Nanobody substitutions at a helical surface of a heavy metal transporter

An aspartate at the end of a helix is the most distinctive residue of this site, offering a binder both a charged side chain and backbone hydrogen bonds. It belongs to a heavy metal transporter from an Actinomycetes bacterium, and the sequence shown may be one domain of that protein.

Target: MNTTTSFAIIGMTCGHCVSVVTRALTDLPGFVSVDVELVPGGPSPITLISQEPVASADFAKLIETLIDQEGYEVAWS

Starting nanobody: QVQLVESGGGLVQAGDSLRLSCAASGRTSRVLTMAWFRQAPGKEREFVAAILLIIERPYYADSVRGRFTISKDNAKNTVNLRMNSLKSEDTAIYYCAAFSRVGLSNIEDPRNVDYWGQGTQVTVSS

Every structure and every verdict on binding here comes from computation rather than experiment. Numbering is sequential along each chain.

At the start, the binder's CDR3 loop gathers R101, V102, G103 and N106 around that aspartate, target D27. In CDR2, I55 rests against target D58, K61 and L62, while R57 forms a salt bridge with target E52. In CDR1, R30 and L32 meet target Q69. Each step makes substitutions in the current lead, initially this starting nanobody, and is judged against it.

Step 1. I54L+R57Q+Y59K is predicted to be strongly deleterious. In CDR2, glutamine removes the charge that paired R57 with target E52, while I54 and Y59 only grazed target T65 and E52, respectively. The variant cannot be placed reliably on the target, so its contacts are unknown.

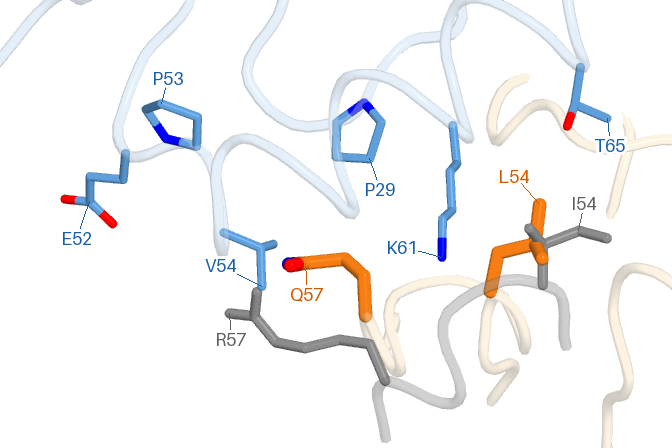
R57Q and I54L near target E52, P53, V54 and T65, with old side chains gray, new ones orange and target residues blue. Each close-up shows one of several predicted models, with close polar atoms joined by dashes; some don't hold up in repeat predictions, and the text doesn't count them.

Step 2. I54Y+Y59K+V102F comes out far behind in the prediction. Binder V102 lay against target D27 and hydrogen-bonded to it through the backbone. Aromatic rings there and at binder position 54 may crowd the interface, although no dependable model shows this.

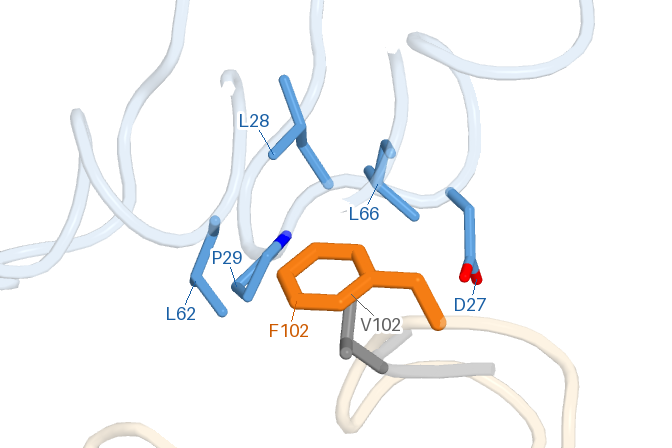
V102F overlaid on the earlier pose, near target D27, L28, P29, L62 and L66.

Step 3. The calculation disfavors I54L+N106Q. Glutamine lengthens the side chain that hydrogen-bonded to target D27, and leucine moves a branch point beside target T65. Both preserve chemistry, which suggests that shape matters, but the new arrangement is uncertain.

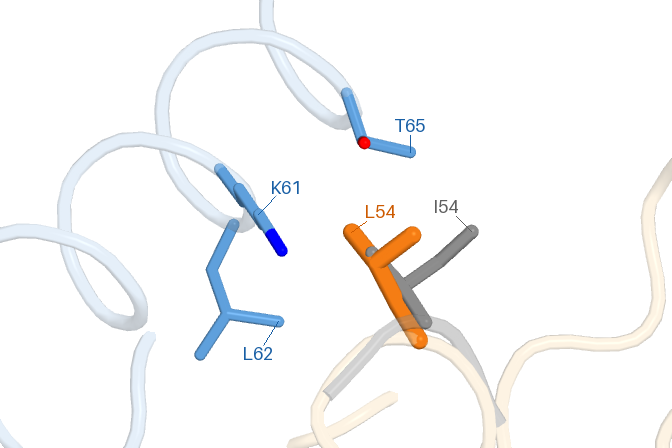
I54L beside target K61, L62 and T65.

Step 4. I55Y+R57K+V102H is far inferior by the score. Lysine keeps the charge facing target E52, but polar rings replace the aliphatic side chains that met target D58, K61 and L62 in one place and D27 in another. A poor fit is plausible, though no trustworthy pose emerges.

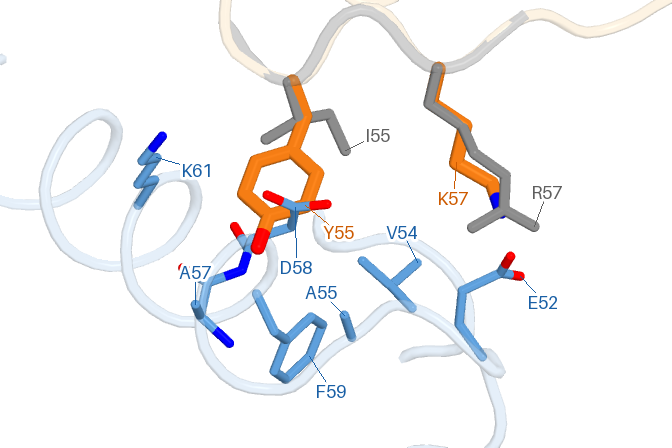
I55Y and R57K overlaid on the earlier pose, near target E52, V54, D58 and K61.

Step 5. R30Y+G103R is heavily disfavored by the calculation. Binder R30 leaned on target Q69, and G103 bonded backbone to backbone with target D27. So close an approach may not accommodate a long arginine, but the placement is unresolved and either substitution could be responsible.

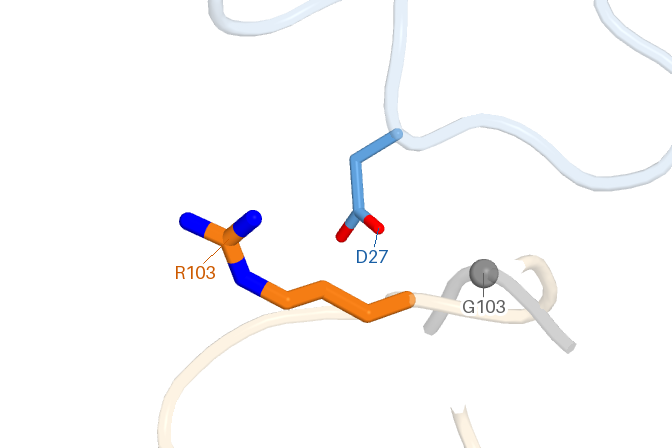
G103R overlaid on the earlier pose beside target D27.

Step 6. With L32A+Y59M+V102P, the design falls far behind in the prediction. Alanine shortens the side chain that covered target T65 and Q69, while proline removes a backbone NH and constrains CDR3 beside target D27. Either could cost contact, though there is no reliable structure to check.

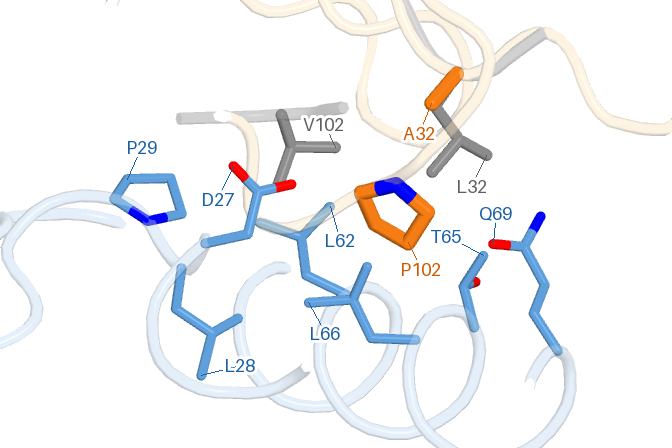
V102P and L32A overlaid on the earlier pose, near target D27, T65, L66 and Q69.

Step 7. S29T+L32G is predicted to be highly deleterious. In CDR1, S29 only brushed target Q69, whereas L32 lay against both T65 and Q69. Losing the leucine side chain seems the likelier cause, although the variant's binding geometry is undetermined.

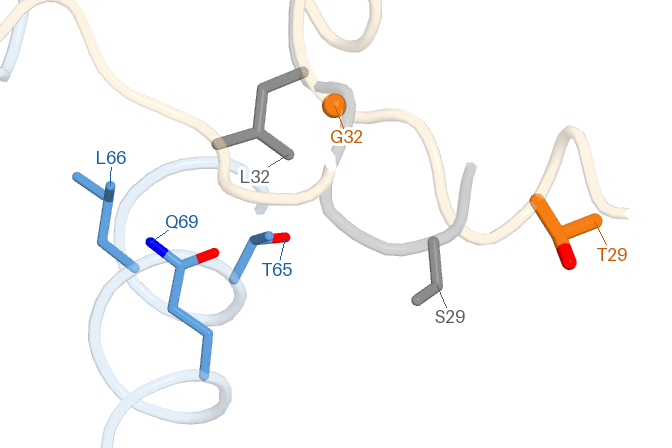
L32G and S29T near target T65, L66 and Q69.

Step 8. By the score, N106Y+D114A is greatly inferior. A bulky ring replaces the amide that bonded to target D27. Binder D114 had no stable target contact, so any effect there may come through the shape of CDR3. No convincing complex is available to separate these possibilities.

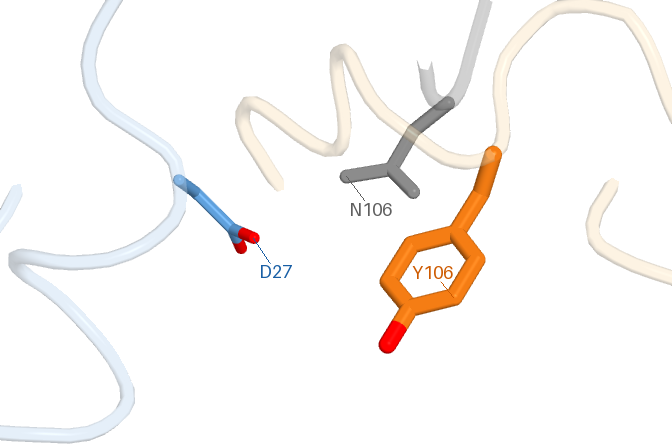
N106Y beside target D27.

Step 9. The calculation strongly disfavors I55W+V102S. Tryptophan may be too large for the spot I55 occupied against target D58, K61 and L62, while serine offers less nonpolar surface beside target D27. With the pose unsettled, both explanations remain inferences.

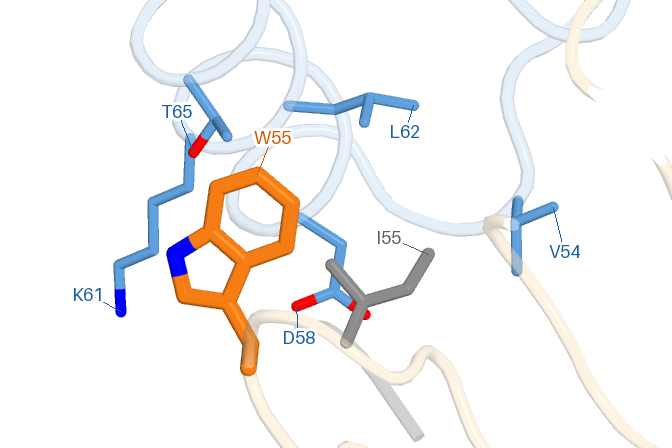
I55W near target V54, D58, K61, L62 and T65.

Step 10. L32V+R57I ends up far behind in the prediction. Valine has less reach toward target T65 and Q69, and isoleucine cannot form the salt bridge with target E52. The modelled placement is too uncertain to show which matters more.

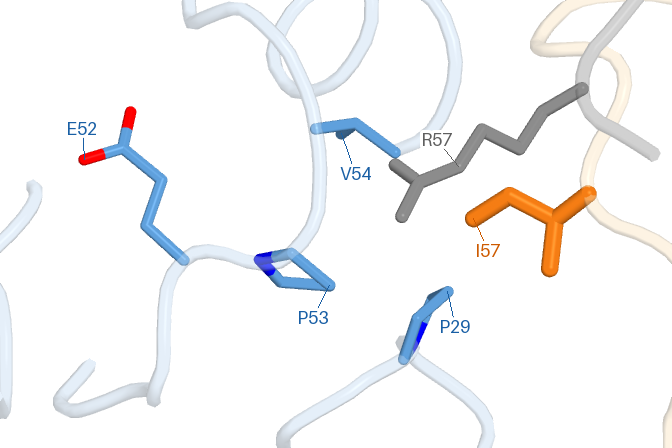
R57I near target P29, E52, P53 and V54.

Step 11. R30N+T33V is predicted to be severely deleterious. Asparagine may fall short of target Q69, where arginine rested. Binder T33 made no lasting target contact, but losing its hydroxyl could alter CDR1. No reliable pose results, and the starting design remains the current lead.

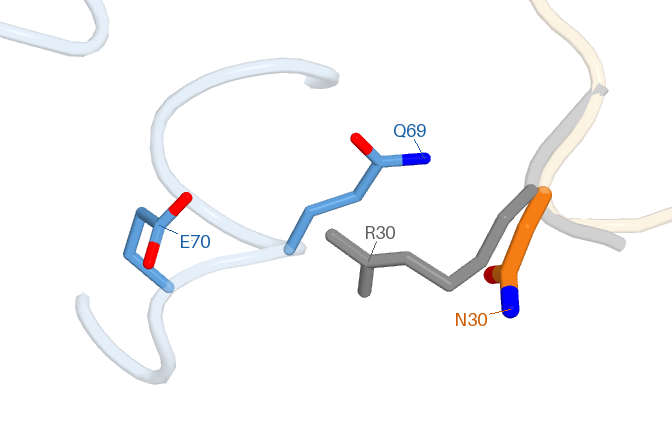
R30N overlaid on the earlier pose, near target Q69 and E70.

Step 12. I54V+G103N comes out ahead in the prediction and becomes the current lead. Binder V54 settles against target T65, which isoleucine only skimmed. N103 keeps glycine's backbone hydrogen bonds to target D27 and adds packing against it. Elsewhere, binder L52 gains contact with target L62, while N106 loses its bond to D27. A closer fit may explain the gain, but neither substitution can be credited alone.

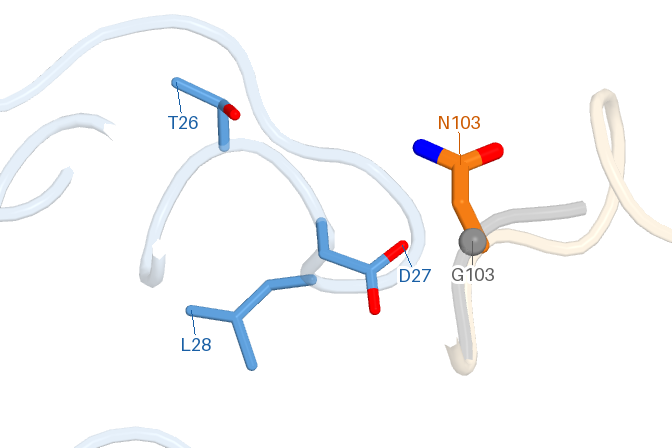
G103N beside target T26, D27 and L28.

Step 13. R30V+L32Y+Y59L is much inferior by the score. In the current lead, R30 lies along target Q69, hydrogen-bonds to its backbone and forms a salt bridge with target E70. Valine's side chain can supply neither polar interaction, and tyrosine may fit poorly where L32 meets Q69. Binder Y59 has no persistent contact to lose, and the variant's own contacts cannot be assigned.

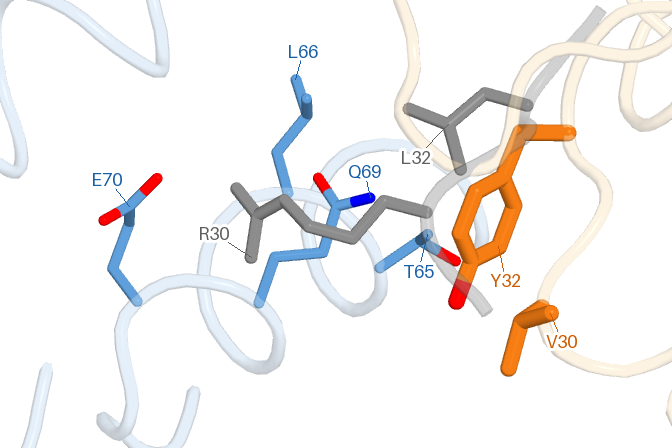
L32Y and R30V near target T65, L66, Q69 and E70.

Step 14. The calculation favors R57F+N106A, and both substitutions carry forward. By now R57 rests on target V54 without its original salt bridge, and N106, like the alanine replacing it, has no regular partner. F57 covers target P53 as well as V54, a nonpolar loop surface that plausibly suits a ring. Binder R101 gains a salt bridge with target D27, I55 reaches target V54 and L104 meets target P29, although L52 eases away from target L62. The benefit may be spread across these adjustments.

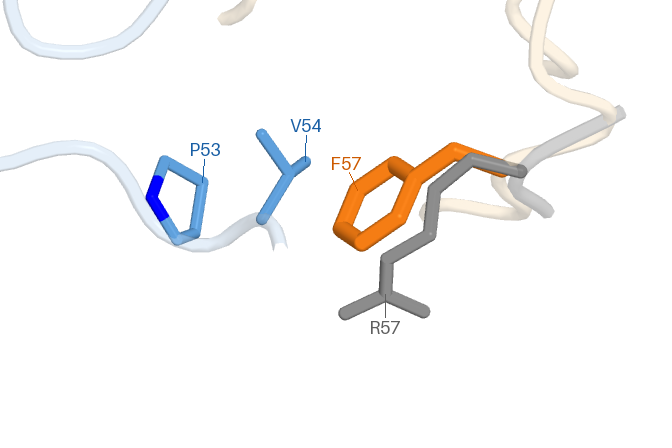
R57F beside target P53 and V54.

Step 15. F57R+V102L+N103G is predicted to be deleterious, so the current lead stands. Arginine recovers the salt bridge with target E52 and bonds to the backbone of target P53, while L102 adds contact with target P29 and L62. However, glycine gives up packing against target D27, and binder I55 and L104 lose target V54 and P29, respectively. These losses may outweigh the gains, a reminder that attractive new contacts need not improve a prediction.

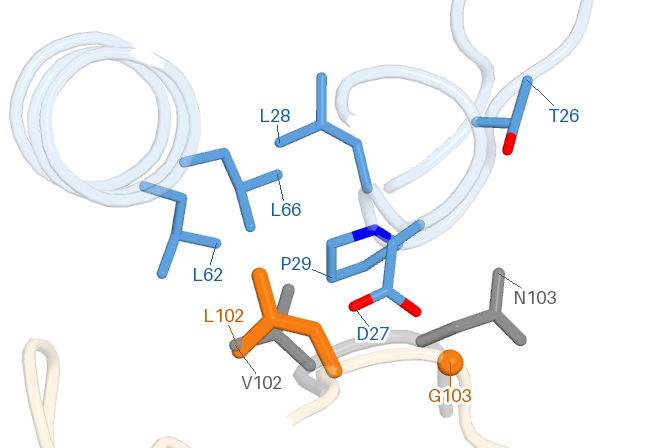
V102L and N103G near target D27, P29, L62 and L66.

Step 16. S29G+L104F is predicted to be neutral and is not kept. F104 extends leucine's contact with target P29 to include P53, but binder I55 loses target V54, so the effects may cancel. Binder position 29 only grazes target Q69 with either residue.

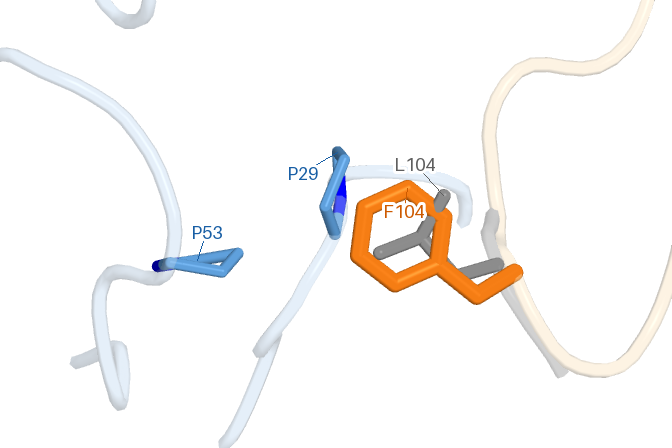
L104F beside target P29 and P53.

Step 17. S29T+L52I+F99L is superior by the score and becomes the current lead. T29 still just brushes target Q69, I52 skims target L62 but no longer P29, and CDR3 position 99 has no consistent target contact before or after. Binder V54 gains packing against target K61. Meanwhile, I55 loses target V54, L104 loses target P29, and N103 gives up a backbone hydrogen bond to target D27. These contacts do not explain the improvement.

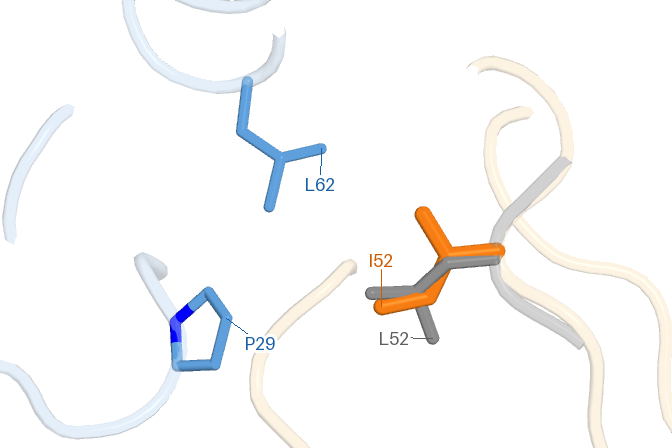
L52I near target P29 and L62.

The best design overall carries S29T+L52I+I54V+R57F+F99L+G103N+N106A. It comes out far ahead of the start in the prediction, with a confidently modelled interface.

Final nanobody: QVQLVESGGGLVQAGDSLRLSCAASGRTTRVLTMAWFRQAPGKEREFVAAIILVIEFPYYADSVRGRFTISKDNAKNTVNLRMNSLKSEDTAIYYCAALSRVNLSAIEDPRNVDYWGQGTQVTVSS

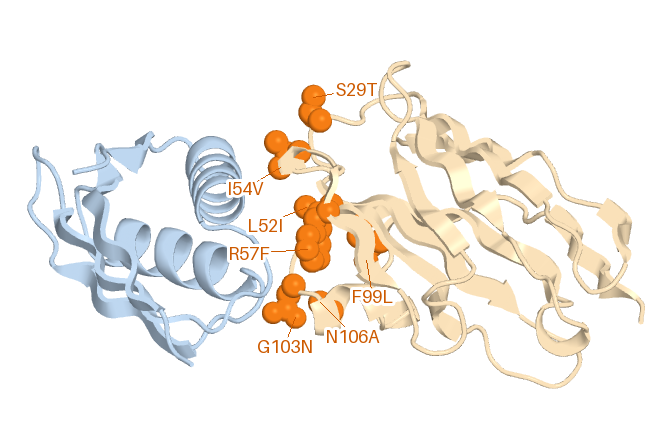
The final complex, with the target pale blue, the binder pale orange and side chains that differ from the start as orange spheres.

The predictions favor a binder whose CDR3 closes around target D27. R101 supplies the opposite charge, V102 offers a backbone hydrogen bond and a compact side chain that also reaches target L66, and N103 bonds to the backbones of target D27 and L28. In CDR2, they favor branched aliphatic residues against the target helix, with V54 at K61 and I55 at D58, K61 and L62, plus an aromatic F57 on the target's own V54. In CDR1, they favor keeping the long, positive R30 for target E70 and the nonpolar L32 for target Q69.

The calculation disfavors every tested combination that replaces binder R30, L32, Y59 or V102, puts an aromatic ring at position 54 or 55, or places arginine at 103. Because substitutions always come in groups here, these are cautions rather than isolated effects. On the whole, the predictions favor a close fit around D27 and along the nearby helix, with no consistent reward for extra bulk or charge.